Q: The target is the PAAR motif protein, with this sequence: MGKPAAKQGDMVVATDIHIVMIPSPGGPIPTPLPHPFTGQLDGQLSRDVKIDGNPAATQGSTATNSPAHIPQGGPFQSPPANRAEIMLGSTSVFVNGKPLARAGDTALTCNDPADLPGGSVIAAGTVFVGG

The starting design is a 79-residue minibinder: SRAERRRALAARMRAEAKRVAREEFGDDPDDVDIDVEFVNADGDIASAVFTLSDGRRYILAGDLDDPGNFGYKPMPPPR

The two are predicted to dock like this:
């Protein structure tokens, strides 16, 4: 069963966990809180292969969170990277030697204490690719 | 059931981490320690961290809807 192929401008979405330093009587308390990641695929894209007129995305293609994460209630313990990277793609279709990315494929997004593959590619179009 | 499929994927993730350690890095798979968790709201994307005997750490991802499809990459060192 095929899934839409991903390309420049398609989205990565996730709920990122970042630690916010919340003021308290005993000093700031590190507090893990959810932050919405939404970013368009904008980097590490194919230079040669296009999907519906846009550079194809692959494993390793990157997205930038926009708007950048904004802490509520206190500053971030560590500044979020605001970046995502696709980790999985097709097992049968390769672009520039890397698996072609598809709707629903997993992306790594910034999280505290470490990045997590909790992001998903959102793509639509006329080209469908199997796993 | 979904619970059975999750357990099977977790077992495959452990096996894949051991395979990667042995075949890609020449490491002893009995030293690979791995905990698998499901990280998205629908519970169909699995994440694990495995650590080689020399301390290098890797993140491994798996997909319940495509259980033979795995990806891994180096983790940055802790901050």
């Amino acid at each position: 069963m095929g899934k839409p192929a991903a390309k420049q401008g398609d989205m990565v979405v996730a709920t990122d966990i970042h630690i916010v330093m919340i003021p308290s009587p005993g000093g700031p308390i590190p507090t893990p809180l959810p932050h919405p990641f939404t970013g368009q695929l904008d980097g590490q894209l194919s230079r040669d292969v296009k999907i519906d007129g846009n550079p194809a995305a692959t494993q390793g293609s990157t997205a930038t969170n926009s708007p950048a994460h904004i802490p509520q209630g206190g500053p971030f313990q560590s500044p979020p990277a605001n970046r995502a990277e696709i980790m999985l793609g097709s097992t049968s279709v390769f672009v520039n030697g890397k698996p072609l990315a598809r709707a629903g494929d997993t992306a790594l997004t910034c999280n505290d204490p470490a990045d997590l593959p909790g992001g998903s590619v959102i793509a639509a179009g006329t080209v469908f690719v199997g796993g | 059931s979904r619970a059975e499929r999750r357990r099977a994927l977790a077992a495959r993730m452990r096996a894949e981490a051991k395979r990667v350690a042995r075949e890609e890095f020449g490491d002893d798979p009995d030293d690979v320690d791995i905990d698998v968790e499901f990280v998205n709201a629908d519970g169909d994307i699995a994440s694990a961290v495995f650590t080689l005997s020399d301390g290098r750490r890797y993140i491994l991802a798996g997909d319940l809807d495509d259980p033979g499809n795995f990806g891994y990459k180096p983790m940055p060192p802790p901050r």

A: Every structure and binding effect here is computed rather than measured.

Q: The binder's A61, on its third strand, rests against target M87 and P117. How's binding affected by A61M?

A: Negatively, the predictions say. The mutant has no reliable modelled placement, so its contacts are unknown. Methionine may be too long for the space alanine occupies.

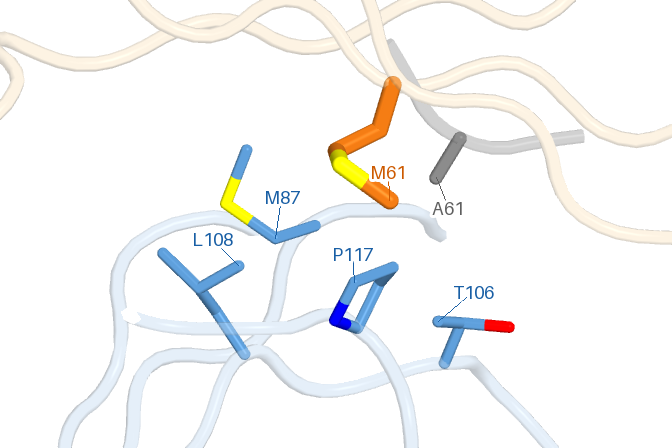
A61M beside target M87, T106, L108 and P117, with the old side chain gray, the new one orange and target residues blue. Dashes in these pictures mark polar contacts in a single prediction; the text goes by what most predictions agree on, which may be fewer bonds.

Q: Binder strand residue I45 contacts target T106, while I59 lies on target L108 and P117. Is I45V/I59W likely to be harmful to binding?

A: Yes, it is predicted to hurt, and no convincing complex emerges. Valine could leave a gap or tryptophan could crowd the interface, but the effects can't be separated.

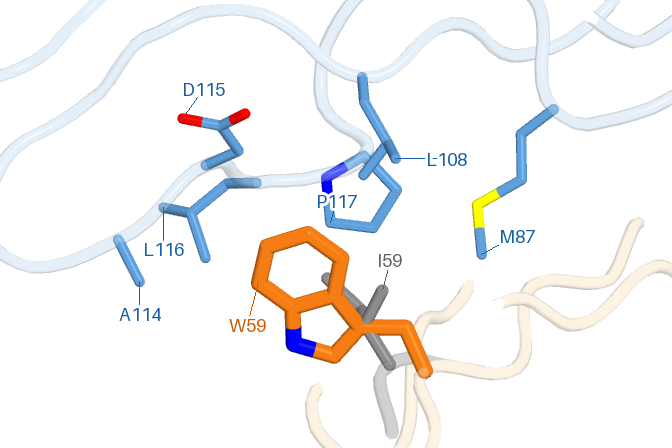
I59W with target M87, L108, L116 and P117.

Q: Binder D63 grazes target L88, and G71, on the fourth strand, grazes target M87 and L88. How does D63N/G71V stack up against the incumbent, still the starting design?

A: Behind it in predicted binding, with its position uncertain. Either the lost charge or the bulk added in place of glycine might be responsible.

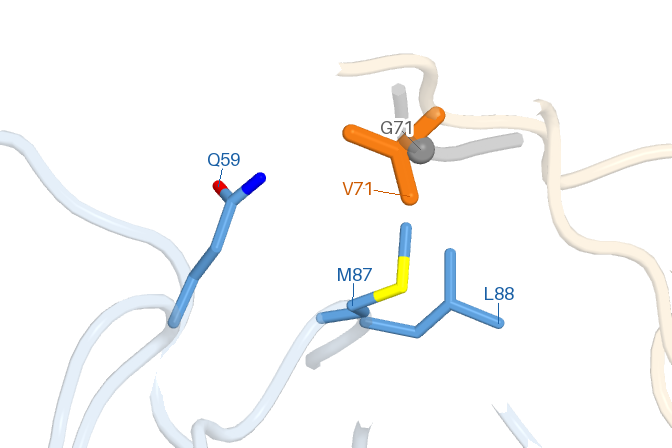
G71V near target Q59, M87 and L88.

Q: Binder loop residue V39 brushes target P117 and G118. K73, on the fourth strand, lies against target E85 and L108, forming a salt bridge with E85. What does V39D/K73A do to binding?

A: It is predicted to weaken it, leaving no dependable pose. Alanine can't form that salt bridge, and aspartate brings charge to a nonpolar spot, so either could contribute.

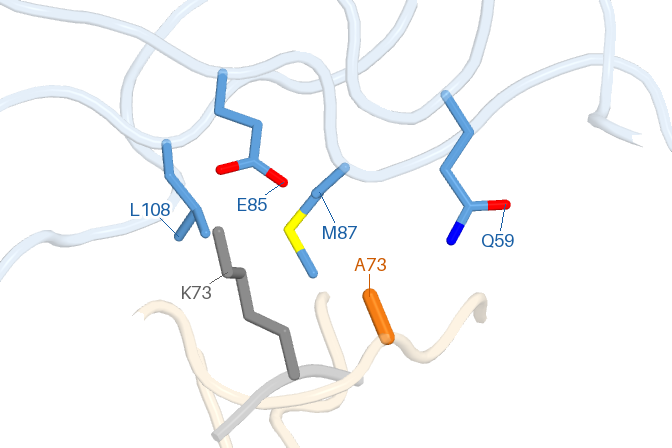
K73A with target Q59, E85, M87 and L108.

Q: D66, in a binder loop, only just reaches target R102. Should D66E harm binding?

A: No, it is predicted to help greatly, and this mutant becomes the incumbent. E66 forms a salt bridge with R102. The extra methylene probably brings the carboxylate within range, outweighing repulsion from nearby target D105.

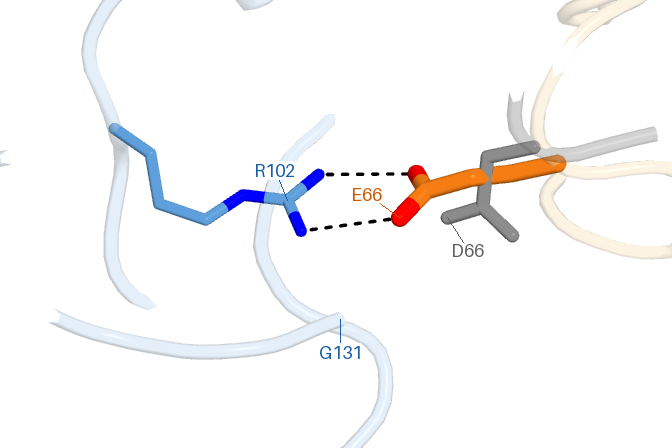
D66E with target R102 and G131.

Q: Binder K73 now lies along target E85 and M87, keeping its salt bridge to E85. How does K73Y compare with the incumbent?

A: Far behind in predicted binding, with no trustworthy placement. Tyrosine offers nonpolar surface but no positive charge, which suggests that the pairing with E85 matters.

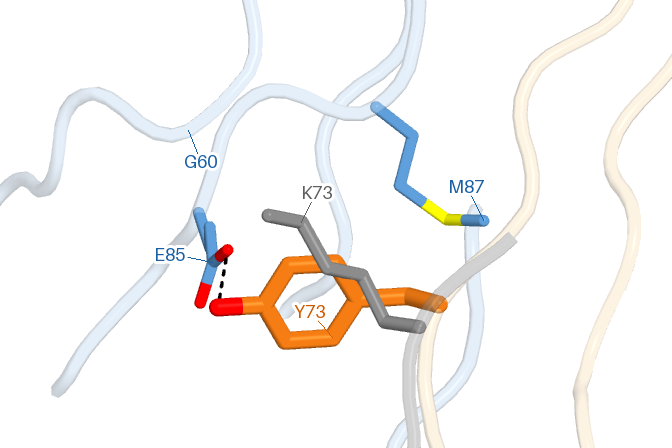
K73Y beside target G60, E85 and M87.

Q: Binder V39 now sits on target P117, and E66 pairs with target R102, close to D105. How's binding affected by V39R/E66Q?

A: Very negatively in the prediction, which settles on no firm arrangement. Glutamine keeps glutamate's length without its charge, a plausible cost beside R102, though arginine may also suit P117 poorly.

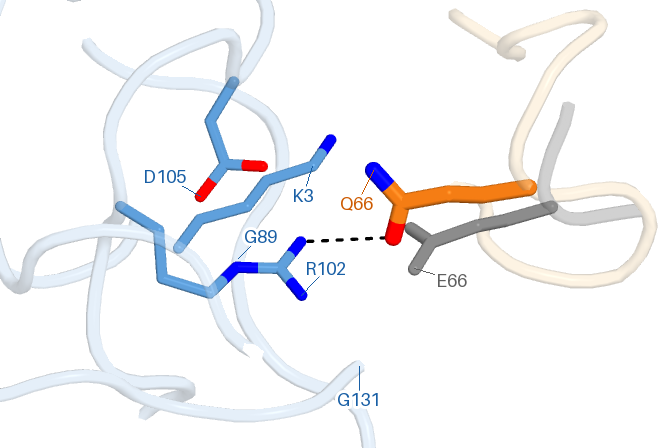
E66Q near target G89, R102 and D105.

Q: In the incumbent, binder A61 contacts just target P117. Is A61V likely to be harmful?

A: No, the computed effect is beneficial, and it carries forward. V61 touches target M87, L88 and P117. A short, branched side chain suits a strand and seems to fill this nonpolar patch without methionine's excess length.

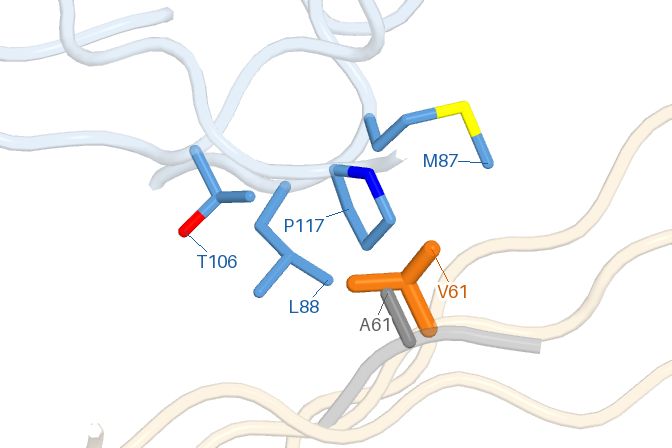
A61V among target M87, L88, T106 and P117.

Q: Binder V61 meets those three residues, and D63 skims target L88. Where does V61L/D63E stand against the incumbent?

A: Far behind on predicted binding. L61 keeps valine's partners, E63 leans on L88, and binder K73 gains target L108. However, binder I45 loses target T106 and S47 loses target P117. One or both larger side chains may lever the second strand away.

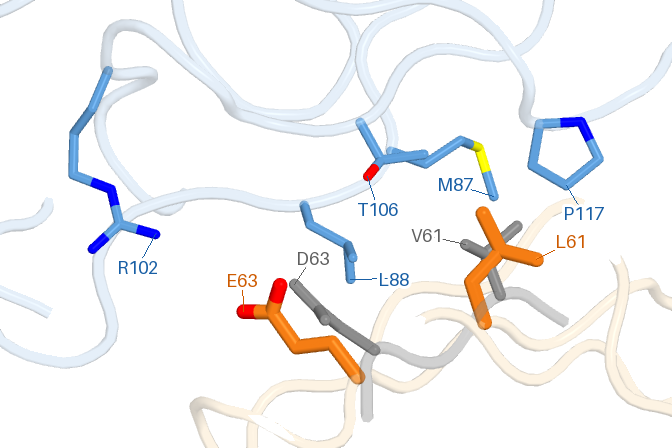
V61L/D63E with target M87, L88, R102, T106 and P117.

Q: Binder S47, on the second strand, rests on target P117, while Y72, on the fourth, lightly touches target M87. How does binding respond to S47Q/Y72K?

A: It is predicted to fall sharply, and the binder adopts a different pose. Q47 hydrogen-bonds to the backbone of target K50, while K72 grazes target T91 and F94. The pair apparently disfavors the original fit, but these contacts don't show which substitution is responsible.

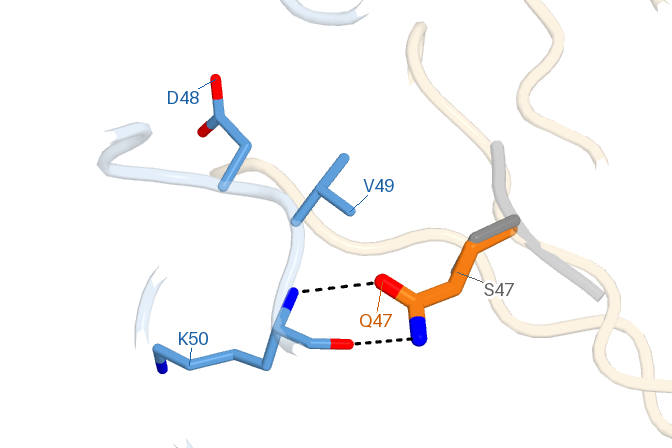
S47Q near target D48, V49 and K50, with the old binder laid onto the new pose.

Q: In the incumbent, neither P76 nor R79 in the binder's tail holds a steady target contact. Would P76R/R79V harm binding?

A: No, predicted binding improves, making this the incumbent. R76 forms a salt bridge with target D115. V79 nestles against target S78, D112 and P113, with a backbone-to-backbone hydrogen bond to P113. Together they seem to fasten the tail to an acidic target loop, though their shares are unknown.

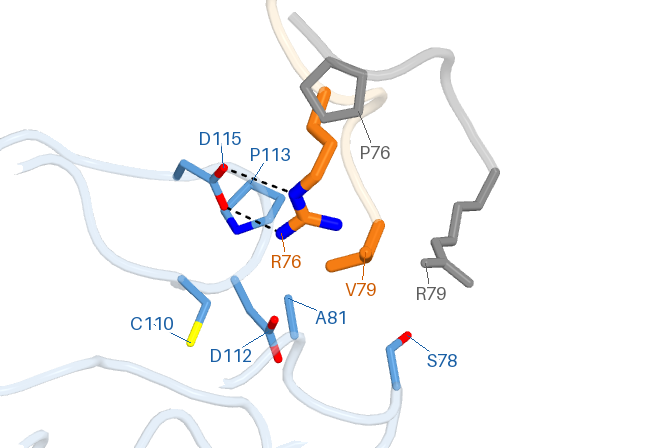
P76R/R79V with target S78, D112, P113 and D115, the old binder laid onto the new pose.

Q: Binder G71 makes glancing contact with target Q59, M87 and L88. How does G71M measure up to the incumbent?

A: It trails in predicted binding. M71 presses on Q59 and M87, and binder K73 picks up target L108, but V79 loses target D112 and P113, hydrogen bond included. Added bulk may shift the binder enough to loosen its tail.

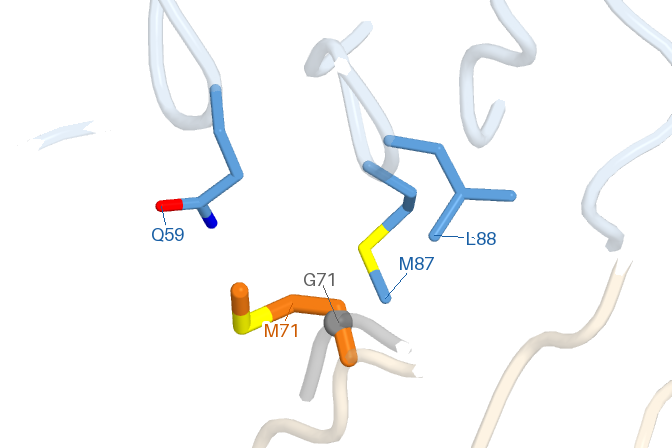
G71M beside target Q59, M87 and L88.

Q: F70, in a binder loop, has only faint contact with target Q59 and L88. How's binding affected by F70R?

A: The predicted loss is large. R70 touches the same residues just as faintly, and binder K73 gains target L108, while V79 stops packing against target D112 and P113. Local contacts don't explain this; phenylalanine may support the binder's own shape.

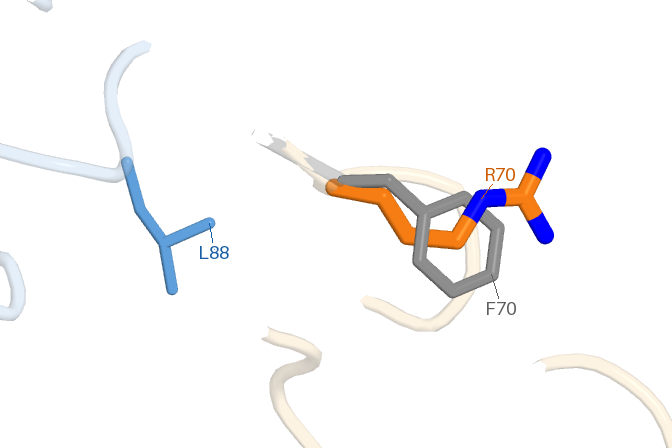
F70R near target L88.

Q: Binder S47 still rests on target P117, and Y72 still brushes target M87. Is S47Q/Y72W likely to hurt binding?

A: No, it is expected to help, and both substitutions are kept. Q47 lies on P117 and W72 only brushes M87, so the contacts don't explain the gain. The contrast with S47Q/Y72K suggests that position 72 prefers an aromatic ring to lysine, although the tail has also changed since then.

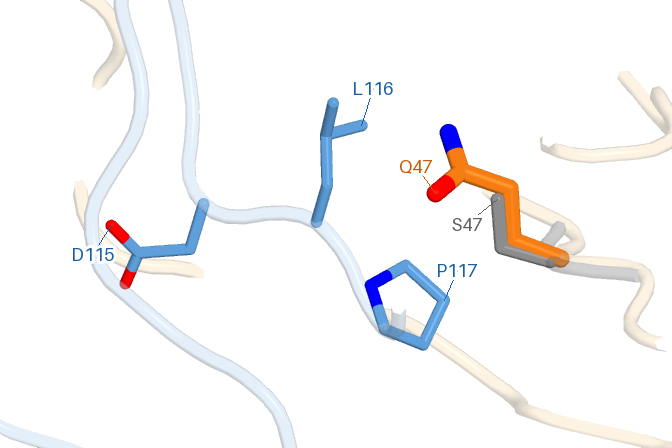
S47Q with target D115, L116 and P117.

Q: Binder V61 sits against target M87, L88 and P117, while V79 contacts target S78, D112 and P113, hydrogen-bonding to the P113 backbone. How does V61Y/V79T stack up against the incumbent?

A: Far behind, by prediction, and without a credible pose. Tyrosine probably overfills the patch, consistent with the methionine and leucine mutants, but the more polar threonine could contribute too.

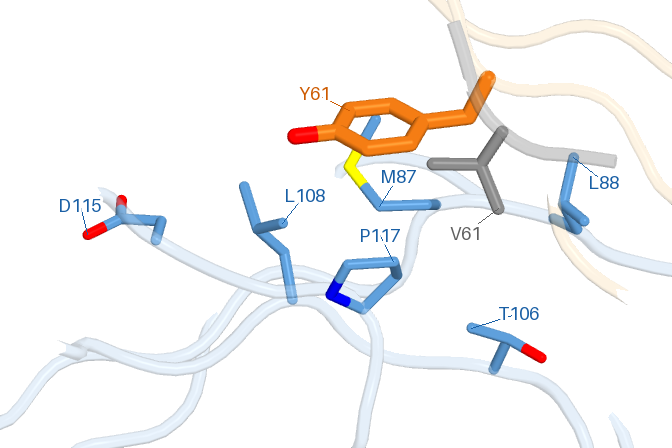
V61Y among target M87, L88, T106, L108 and P117.

Q: Binder F70 still just skirts target Q59 and L88. What is the effect of F70P on binding?

A: Strongly negative in the prediction. P70 keeps those faint contacts, but its binder neighbor N69 loses both its hydrogen bond to the backbone of target G89 and its contact with target T91. Proline may distort the loop, and like arginine it removes a ring that could brace the binder.

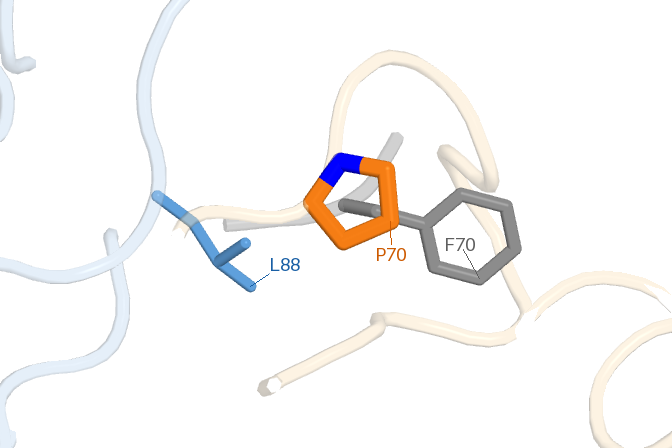
F70P near target L88.

Q: Which design comes out best overall?

A: The one carrying S47Q/A61V/D66E/Y72W/P76R/R79V, with a confidently modelled interface and far better predicted binding than the start. Its sequence is: SRAERRRALAARMRAEAKRVAREEFGDDPDDVDIDVEFVNADGDIAQAVFTLSDGRRYILVGDLDEPGNFGWKPMRPPV

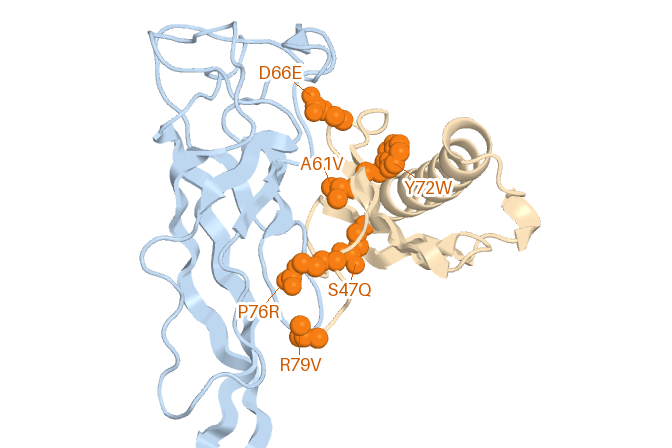
The whole final complex, target pale blue and binder pale orange, with side chains that differ from the start as orange spheres.

Q: What does this target want from a binder?

A: The predictions favor closely fitted, mostly nonpolar packing on target M87, L88, T106, L108 and P117. Binder V39, I45, Q47, I59 and V61 supply it, with compact, branched valine the best residue tried at 61.

Around that patch, they favor complementary charges with enough reach: binder E66 for target R102, K73 for target E85, and R76 for target D115. Binder N69 and V79 add hydrogen bonds to the target backbone at G89 and P113, and binder P78 also rests on P113.

They disfavor larger side chains at binder position 61, bulk in place of G71, and loss of charge at 73 and probably 66. Aromatic residues appear preferable at 70 and 72, even though both scarcely touch the target.